The target is ribosomal RNA large subunit methyltransferase H from Bacteroidota.

Target sequence: MRITLLYTGKTKKDFVKEGIQTYSERISRYIPFKIVEIPDPKYAGKQSEAVMKEKEAELILKYLSKDDLVVILDARGRMISSEQFAEYIEEKAVSSTRHLIFIIGGAYGFNDRIYNRADDIISLSKMTFSHQITRIVFLEQLYRAFSIIRGEPYHHG

Starting minibinder sequence: SEEERIREQARRLKALLGPDPAEEIVRRFGFNPEFLSSIVWQARILRNSFGMTPEQVLEMFRDAR

Backbone model:
Amino acid sequence: MRITLLYTGKTKKDFVKEGIQTYSERISRYIPFKIVEIPDPKYAGKQSEAVMKEKEAELILKYLSKDDLVVILDARGRMISSEQFAEYIEEKAVSSTRHLIFIIGGAYGFNDRIYNRADDIISLSKMTFSHQITRIVFLEQLYRAFSIIRGEPYHHG
Amino acid sequence: SEEERIREQARRLKALLGPDPAEEIVRRFGFNPEFLSSIVWQARILRNSFGMTPEQVLEMFRDAR
């Protein structure tokens, strides 16, 4: 199994970029893992929320294959613990999932095309305050999940 | 009580970030104890796991939305 974290919007802060790289390298020691950063949709002037959601959905769906297991991170999704997330990852690995894709949306959230494509919807916290924090929390929790699966001490840095 | 829960989470946030960054976050987002509890959890990850300074953590919450 390989895992992809897919999100829209660029990482702007150098200290965030460094942390993302560090955790990506840590996760890659356990499983083939990559991050796909989709640039924000370009537009000339002000666009409606619905138009921006559809442009984002087109970019996301273009990346997806029919056989991908697609999991979106959404505050309204099933809230799971670190232990439940570890079980989730392990269950997908043993059930012959080839490509597990986690998606974090942009500022406007997902439209119906994304929700209809998603195979599952989970939340790592009751509330997320920014998409950049959500990316960081996901990476930390995915690394923690592998530490739990392997029975290893979690390294704080 | 709800006030006691908010006060407890604000105390935990002060322990992570010091008084000034914690007070700004509580002022912006501390209207609901469940929200504040989630913020404390996320701040702990940013502070302890990603090694961010208190000011860097505050900057992440200022850019929220």
């Amino acid at each position: 199994m390989r895992i992809t974290l897919l999100y829209t919007g660029k990482t702007k802060k150098d200290f965030v970029k460094e942390g993302i790289q560090t955790y990506s390298e840590r996760i890659s020691r356990y499983i083939p893992f990559k991050i796909v950063e989709i640039p924000d949709p370009k537009y000339a002037g002000k666009q409606s929320e619905a138009v921006m959601k559809e442009k984002e959905a087109e970019l996301i769906l273009k990346y997806l294959s029919k056989d991908d297991l697609v999991v979106i991170l959404d505050a309204r999704g099933r809230m799971i613990s670190s232990e439940q997330f570890a079980e989730y990852i392990e269950e997908k690995a043993v059930s012959s999932t080839r490509h597990l894709i986690f998606i974090i949306g942009g500022a406007y959230g997902f439209n119906d095309r994304i929700y209809n494509r998603a195979d599952d919807i989970i939340s790592l916290s009751k509330m997320t305050f920014s998409h950049q924090i959500t990316r960081i929390v996901f990476l930390e929790q995915l690394y923690r999940a592998f530490s739990i699966i392997r029975g290893e001490p979690y390294h704080h840095g | 009580s709800e006030e006691e829960r908010i006060r407890e989470q604000a105390r935990r946030l002060k322990a992570l970030l010091g008084p000034d960054p914690a007070e700004e976050i509580v002022r912006r987002f501390g209207f609901n104890p469940e929200f504040l509890s989630s913020i404390v959890w996320q701040a702990r990850i940013l502070r302890n796991s990603f090694g961010m300074t208190p000011e860097q953590v505050l900057e992440m919450f200022r850019d929220a939305r």

All structures and binding effects described here were computed, not measured.

The first variant, p.Ala64Tyr, had an estimated affinity close to that of the template, meaning the best design so far, here the starting one. In binder helix 4, Ala64 rested against target Phe129. Tyrosine kept that contact, reached target Thr128 and Ser130, and hydrogen-bonded to the Thr128 backbone. The wider footprint brought no evident benefit, and alanine stayed.

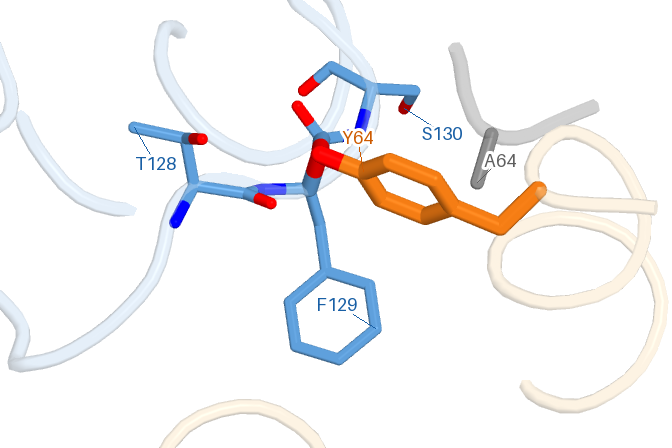
The p.Ala64Tyr edit beside target Thr128, Phe129 and Ser130, with the old side chain gray, the new one orange and target residues blue. Each close-up shows one of several predicted models, with close polar atoms joined by dashes; the discussion ignores those that don't recur across predictions.

The p.Leu46Phe variant was expected to bind less tightly than the template. Leu46, in binder helix 3, packed against target Ile136, and the ring added Ile133. However, binder Ile45 lost target Val137, and binder Glu59 and Met60 lost their respective salt bridge and packing with target Lys13. A rigid ring may have been too bulky here to let the other side chains settle.

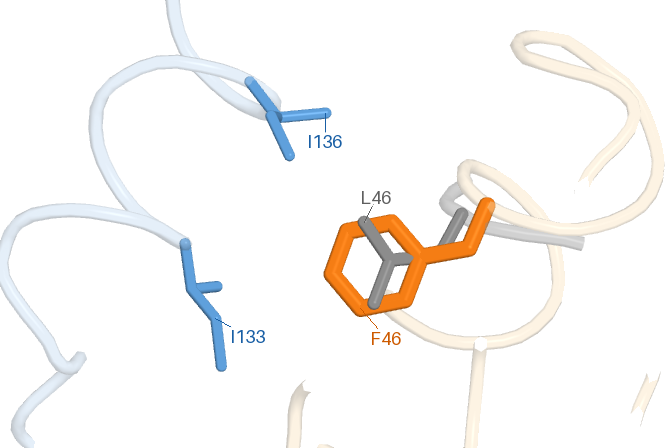
The p.Leu46Phe edit with target Ile133 and Ile136.

Versus the template, p.Phe35Asp/p.Trp41Phe was predicted to bind about equally well. Both positions lay in helix 3. Aspartate preserved the contact of Phe35 with target Met127. Trp41 had covered target Leu124, Ser125, Val137 and Gln141, whereas the smaller phenylalanine reached only Ser125 and Gln141. The full indole seemed dispensable in this pairing, but neither edit was kept.

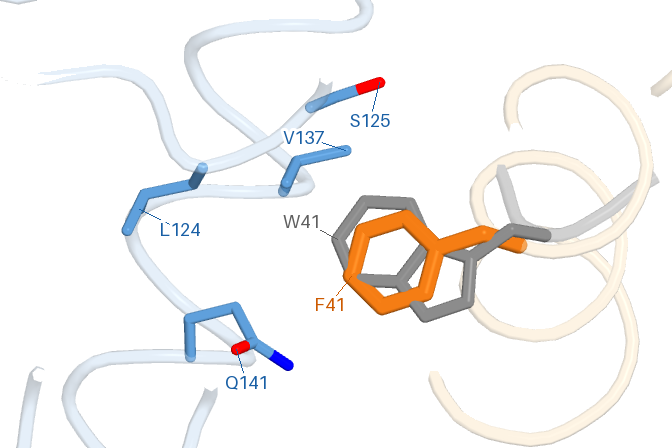
The p.Trp41Phe edit with target Leu124, Ser125, Val137 and Gln141.

The p.Leu46Phe/p.Gln56Ser pair left the binder's modelled hold far looser than the template's. Leu46 had touched target Ile136, and Gln56, in helix 4, target Phe15. The variant could not be placed reliably, so its contacts were unknown. Since p.Leu46Phe alone had cost less, shortening Gln56 probably added to the damage, perhaps by uncovering Phe15.

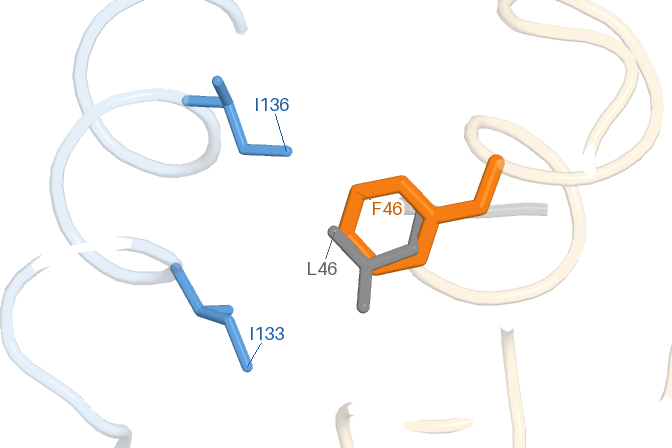
The p.Leu46Phe edit of this pair, with target Ile133 and Ile136.

For p.Phe29Tyr, the estimated affinity was similar to the template's. Phe29, in binder helix 2, had no persistent contact with the target, while tyrosine leaned on target Phe129. As at position 64, an extra aromatic contact in this area made little difference, and the template stood.

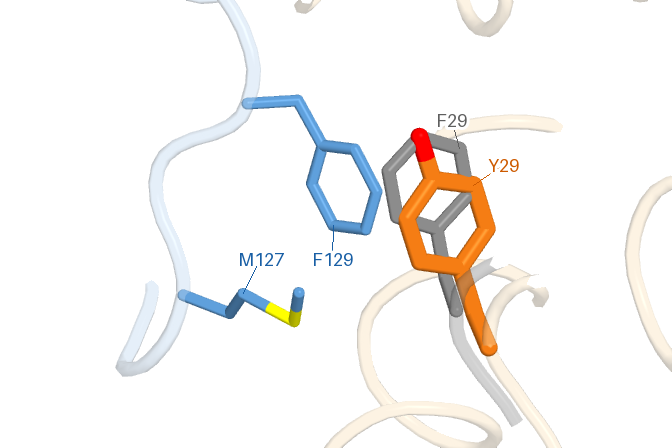
The p.Phe29Tyr edit with target Met127 and Phe129.

The p.Asn48His/p.Met60Gln variant was expected to bind more weakly than the template. Position 48, in helix 3, only grazed the target's C-terminal end with either residue. Met60, in helix 4, had nestled among target Lys13, Phe15, Val16, Gln132 and Ile133. Glutamine hydrogen-bonded to Lys13 but packed only against Ile133, while binder Gln56 lost Phe15 and binder Glu59 lost Lys13. A polar amide in this largely greasy site was the likelier culprit, although the two edits were not separated.

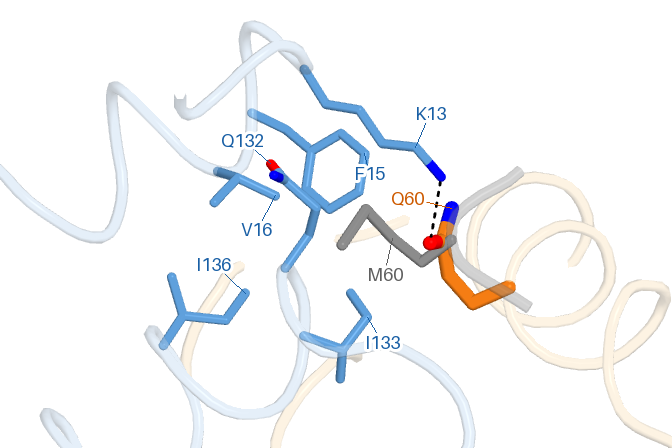
The p.Met60Gln edit with target Lys13, Phe15, Val16, Gln132, Ile133 and Ile136.

Compared with the template, p.Phe35Asp alone was computed to bind about as well. Aspartate again lay against target Met127, as phenylalanine had, suggesting that this loop contact did not require an aromatic ring. The edit was not carried forward.

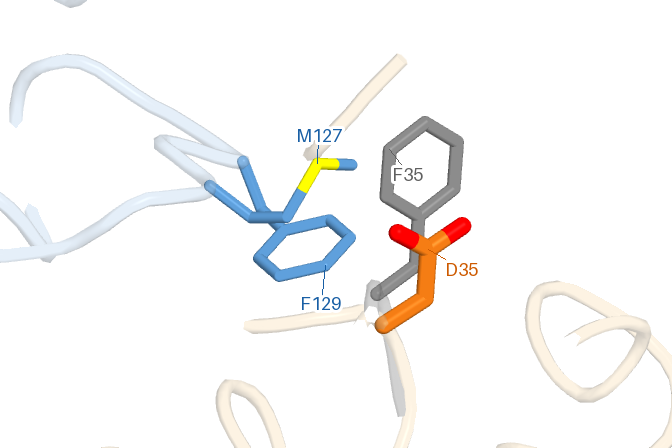
The p.Phe35Asp edit with target Met127 and Phe129.

The p.Met60Pro edit loosened the predicted hold relative to the template. Proline retained target Ile133 but gave up Lys13, Phe15, Val16 and Gln132, and neighboring binder Phe61 came away from Ile133. Proline lacks both methionine's reach and the backbone NH that a helix uses, so it probably underfilled the site and may also have distorted helix 4.

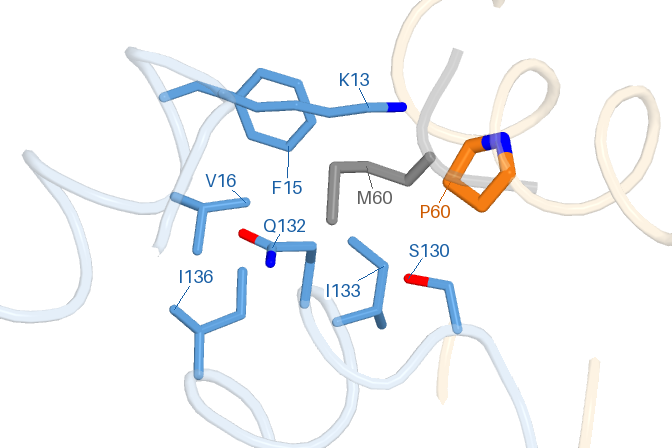
The p.Met60Pro edit with target residues including Lys13, Phe15, Val16, Gln132 and Ile133.

The affinity of p.Phe35Val was estimated to be higher than the template's. Where phenylalanine had met only target Met127, valine met both Met127 and Phe129. A compact, branched hydrophobe apparently fitted these two nonpolar loop residues better than either the large ring or the charged aspartate. This variant became the template.

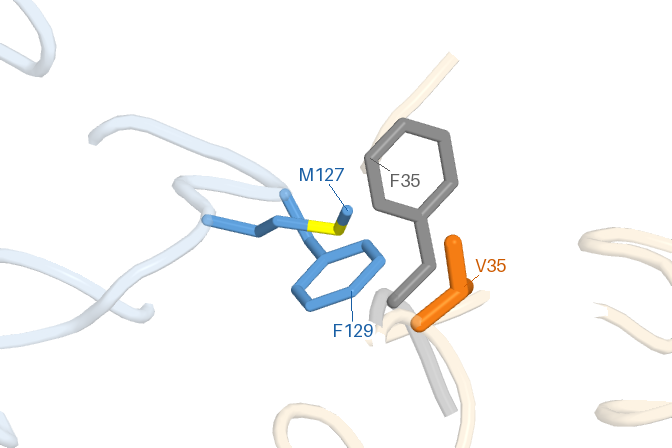
The p.Phe35Val edit with target Met127 and Phe129.

The p.Phe50Trp/p.Glu59Asp variant was expected to bind less tightly than the new template. Phe50, in helix 3, had lain against target Gly19, Tyr23 and Ile136. Tryptophan added target Val16, Ile20 and Leu139, plus a hydrogen bond to the Ile136 backbone. In helix 4, the shorter Asp59 kept the salt bridge to target Lys13 but lost glutamate's packing against Lys13 and Phe15. Either that loss or crowding by the indole could have outweighed the new contacts, and both edits were dropped.

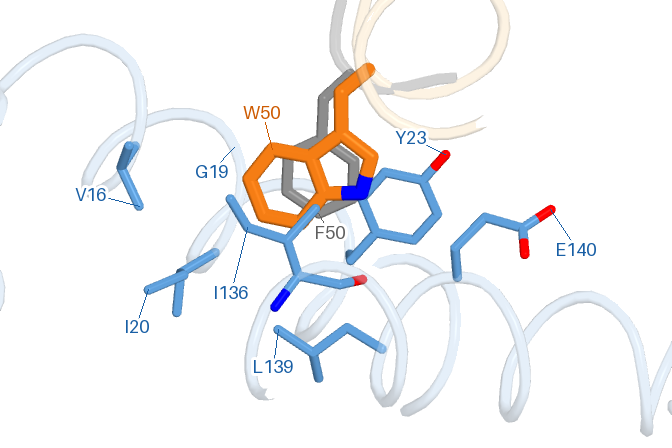
The p.Phe50Trp edit with target Val16, Gly19, Ile20, Tyr23, Ile136, Leu139 and Glu140.

Against the template, p.Leu46Met/p.Met52Phe was predicted to bind better. Met46 touched target Ile133 as well as leucine's partner Ile136. Phenylalanine at 46 had reached the same pair, so any advantage of methionine presumably lay in its flexibility. In the binder loop between helices 3 and 4, Met52 had touched only target Phe15, whereas Phe52 also reached Val16 and Ile136, bridging nonpolar faces of two target helices. Binder Ser38 also gained hydrogen bonds to target Ser125 and the Met127 backbone. Neither edit could be credited alone, and both entered the template.

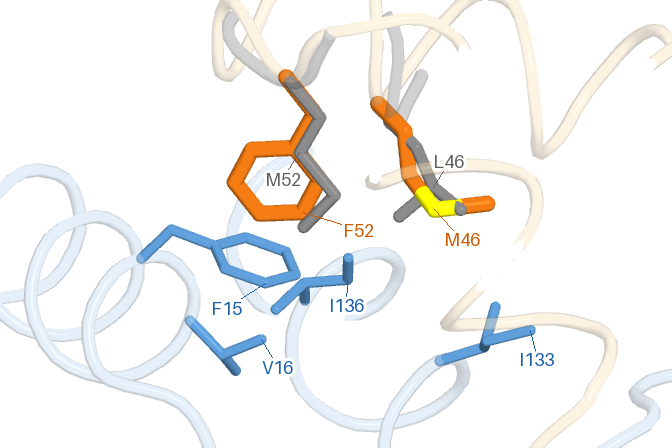
The p.Leu46Met/p.Met52Phe edits with target Phe15, Val16, Ile133 and Ile136.

With p.Phe52Lys/p.Asp63Trp, the modelled grip was far weaker than the template's. No trustworthy arrangement of the complex emerged, leaving only the old contacts as clues. Lysine put a charge where Phe52 had covered target Phe15, Val16 and Ile136, and tryptophan removed the helix 4 carboxylate that had paired with target Lys13. Either change, or both, could have been responsible.

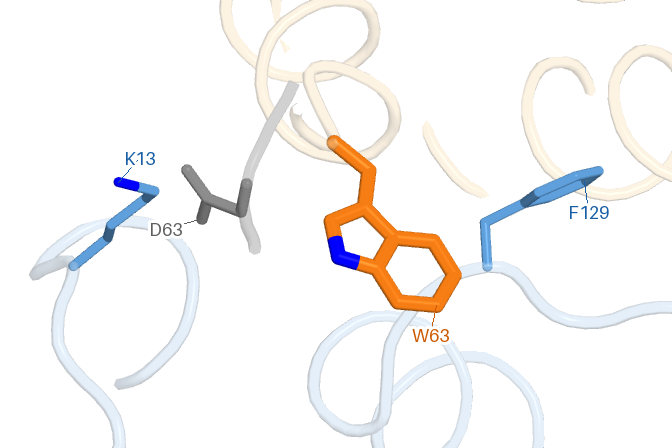
The p.Asp63Trp edit with target Lys13 and Phe129, the variant superimposed on the earlier design's pose.

The p.Met60Leu/p.Arg65Phe variant's estimated affinity stayed near the template's. Leucine kept target Phe15, Val16 and Ile133 and exchanged Gln132 for Lys13, which Met60 did not touch in this template. The binder's terminal Arg65 had only brushed target Ala107, Phe129 and His131, and phenylalanine found no stable partner. Binder Met46 lost target Ile136 and binder Phe52 lost target Val16, without evident net cost. The template was unchanged.

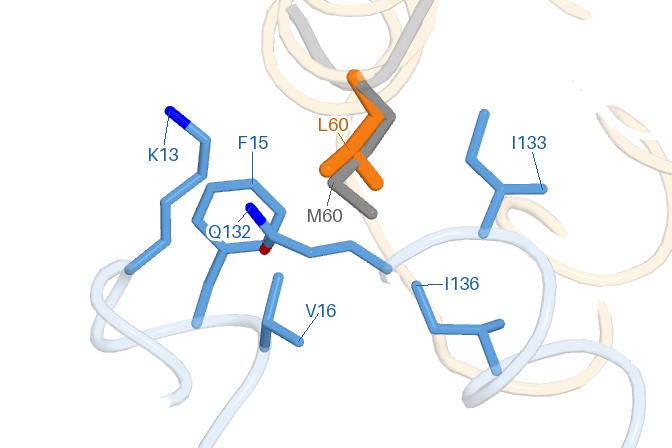
The p.Met60Leu edit of this pair, with target Lys13, Phe15, Val16, Gln132, Ile133 and Ile136.

On its own, p.Met60Leu was expected to bind about as well as the template. Leucine again traded target Gln132 for Lys13 while covering Phe15, Val16 and Ile133. Taken with glutamine and proline, this suggested that the site needed a helix-compatible hydrophobe long enough to reach Phe15 and Val16. Either leucine or methionine served, and methionine stayed.

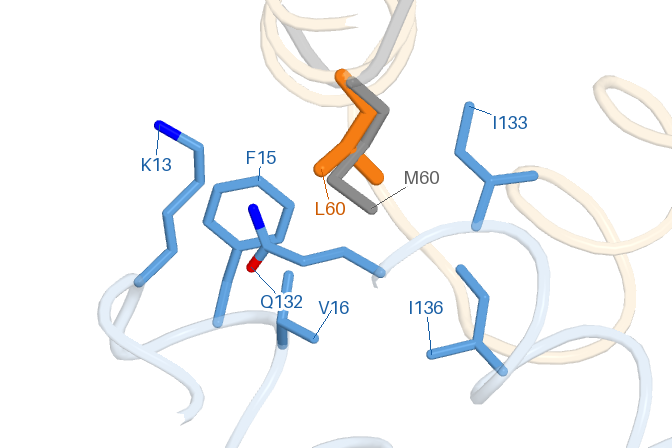
The p.Met60Leu edit alone, with target Lys13, Phe15, Val16, Gln132, Ile133 and Ile136.

Relative to the template, p.Glu34His was computed to bind much the same. Glu34, in helix 3, had only skimmed target Lys126, and histidine made no lasting contact. The opposite charges had apparently contributed little, and the edit was not adopted.

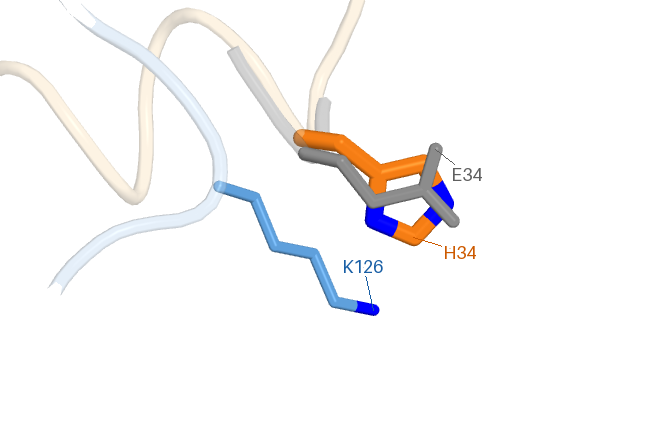
The p.Glu34His edit with target Lys126.

The p.Arg65Gln edit left the predicted hold about where the template had it. Glutamine lost arginine's glancing contacts with target Ala107, Phe129 and His131 and formed no steady ones of its own. The binder's last residue seemed to matter little, and arginine remained.

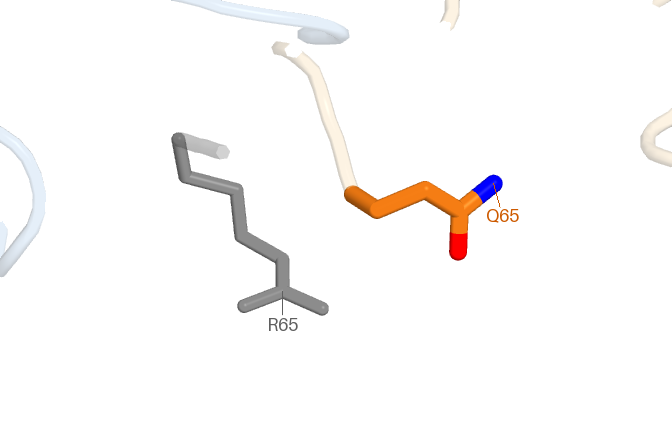
The p.Arg65Gln edit, with the old binder superimposed on the new pose and no target residue near enough to draw.

The p.Ile6Ala variant's affinity was estimated to exceed the template's. Neither residue at this helix 1 position made a sustained target contact. Elsewhere, binder Ser38 exchanged its hydrogen bonds to target Ser125 and Met127 for packing against Met127 and Phe129, and binder Gln42 also picked up Phe129. The smaller side chain may have let the helices settle differently, but the contacts did not establish a cause. The edit was kept.

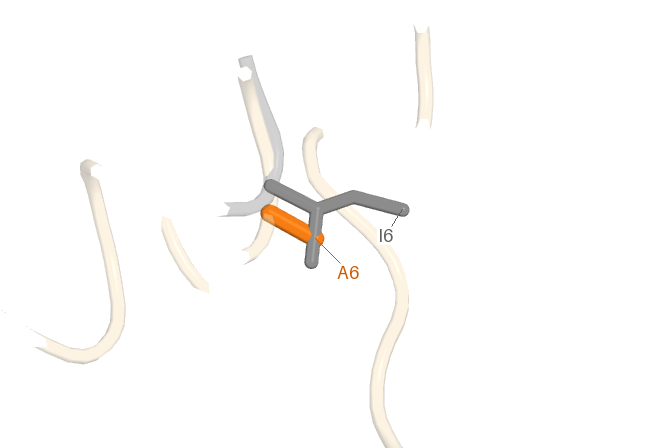
The p.Ile6Ala edit, with no target residue near enough to draw.

The best design overall was p.Ile6Ala/p.Phe35Val/p.Leu46Met/p.Met52Phe, which was predicted to bind far better than the starting design and had a confidently modelled interface.

Final sequence: SEEERAREQARRLKALLGPDPAEEIVRRFGFNPEVLSSIVWQARIMRNSFGFTPEQVLEMFRDAR

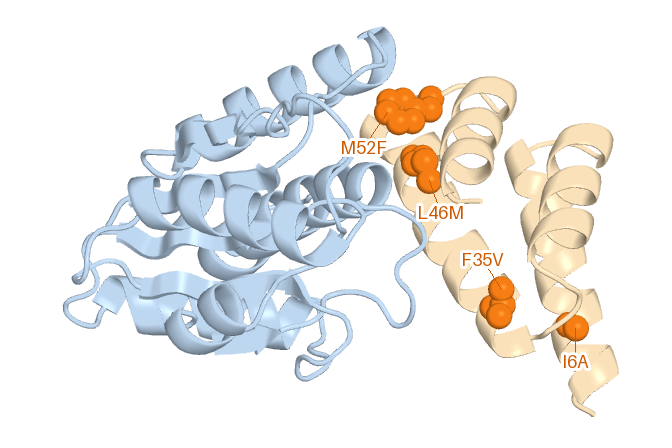
The whole final complex, with the target pale blue, the binder pale orange and side chains that differ from the start as orange spheres.

The predictions favored a largely hydrophobic binder face built from helices 3 and 4 and their connecting loop. Against target Phe15, Val16, Ile133 and Ile136, they preferred flexible Met46 together with aromatic Phe52, and methionine or leucine at binder position 60. Against target Met127 and Phe129, they preferred a compact valine at 35. Away from the interface, alanine was favored over isoleucine at 6.

Around these positions, the final model retained binder Trp41 and Ile45 on target Val137, and binder Phe50 on target Gly19, Tyr23 and Ile136. Polar contacts completed the face: binder Gln42 hydrogen-bonded to the target Met127 backbone, binder Ser49 to target Tyr23 and Tyr154, and binder Glu59 and Asp63 formed salt bridges with target Lys13. None of these binder residues was edited alone, so their individual worth remained uncertain.

The predictions argued against phenylalanine at binder position 46 and proline at 60. From paired edits only, they also cautioned against a polar residue at 60, a charge at 52, tryptophan at 50 or 63, and shorter side chains at 56 or 59. The edits tried at 29, 34, 64 and 65 offered no clear gain, and throughout, a side chain's fit appeared to matter more than how much of the target it touched.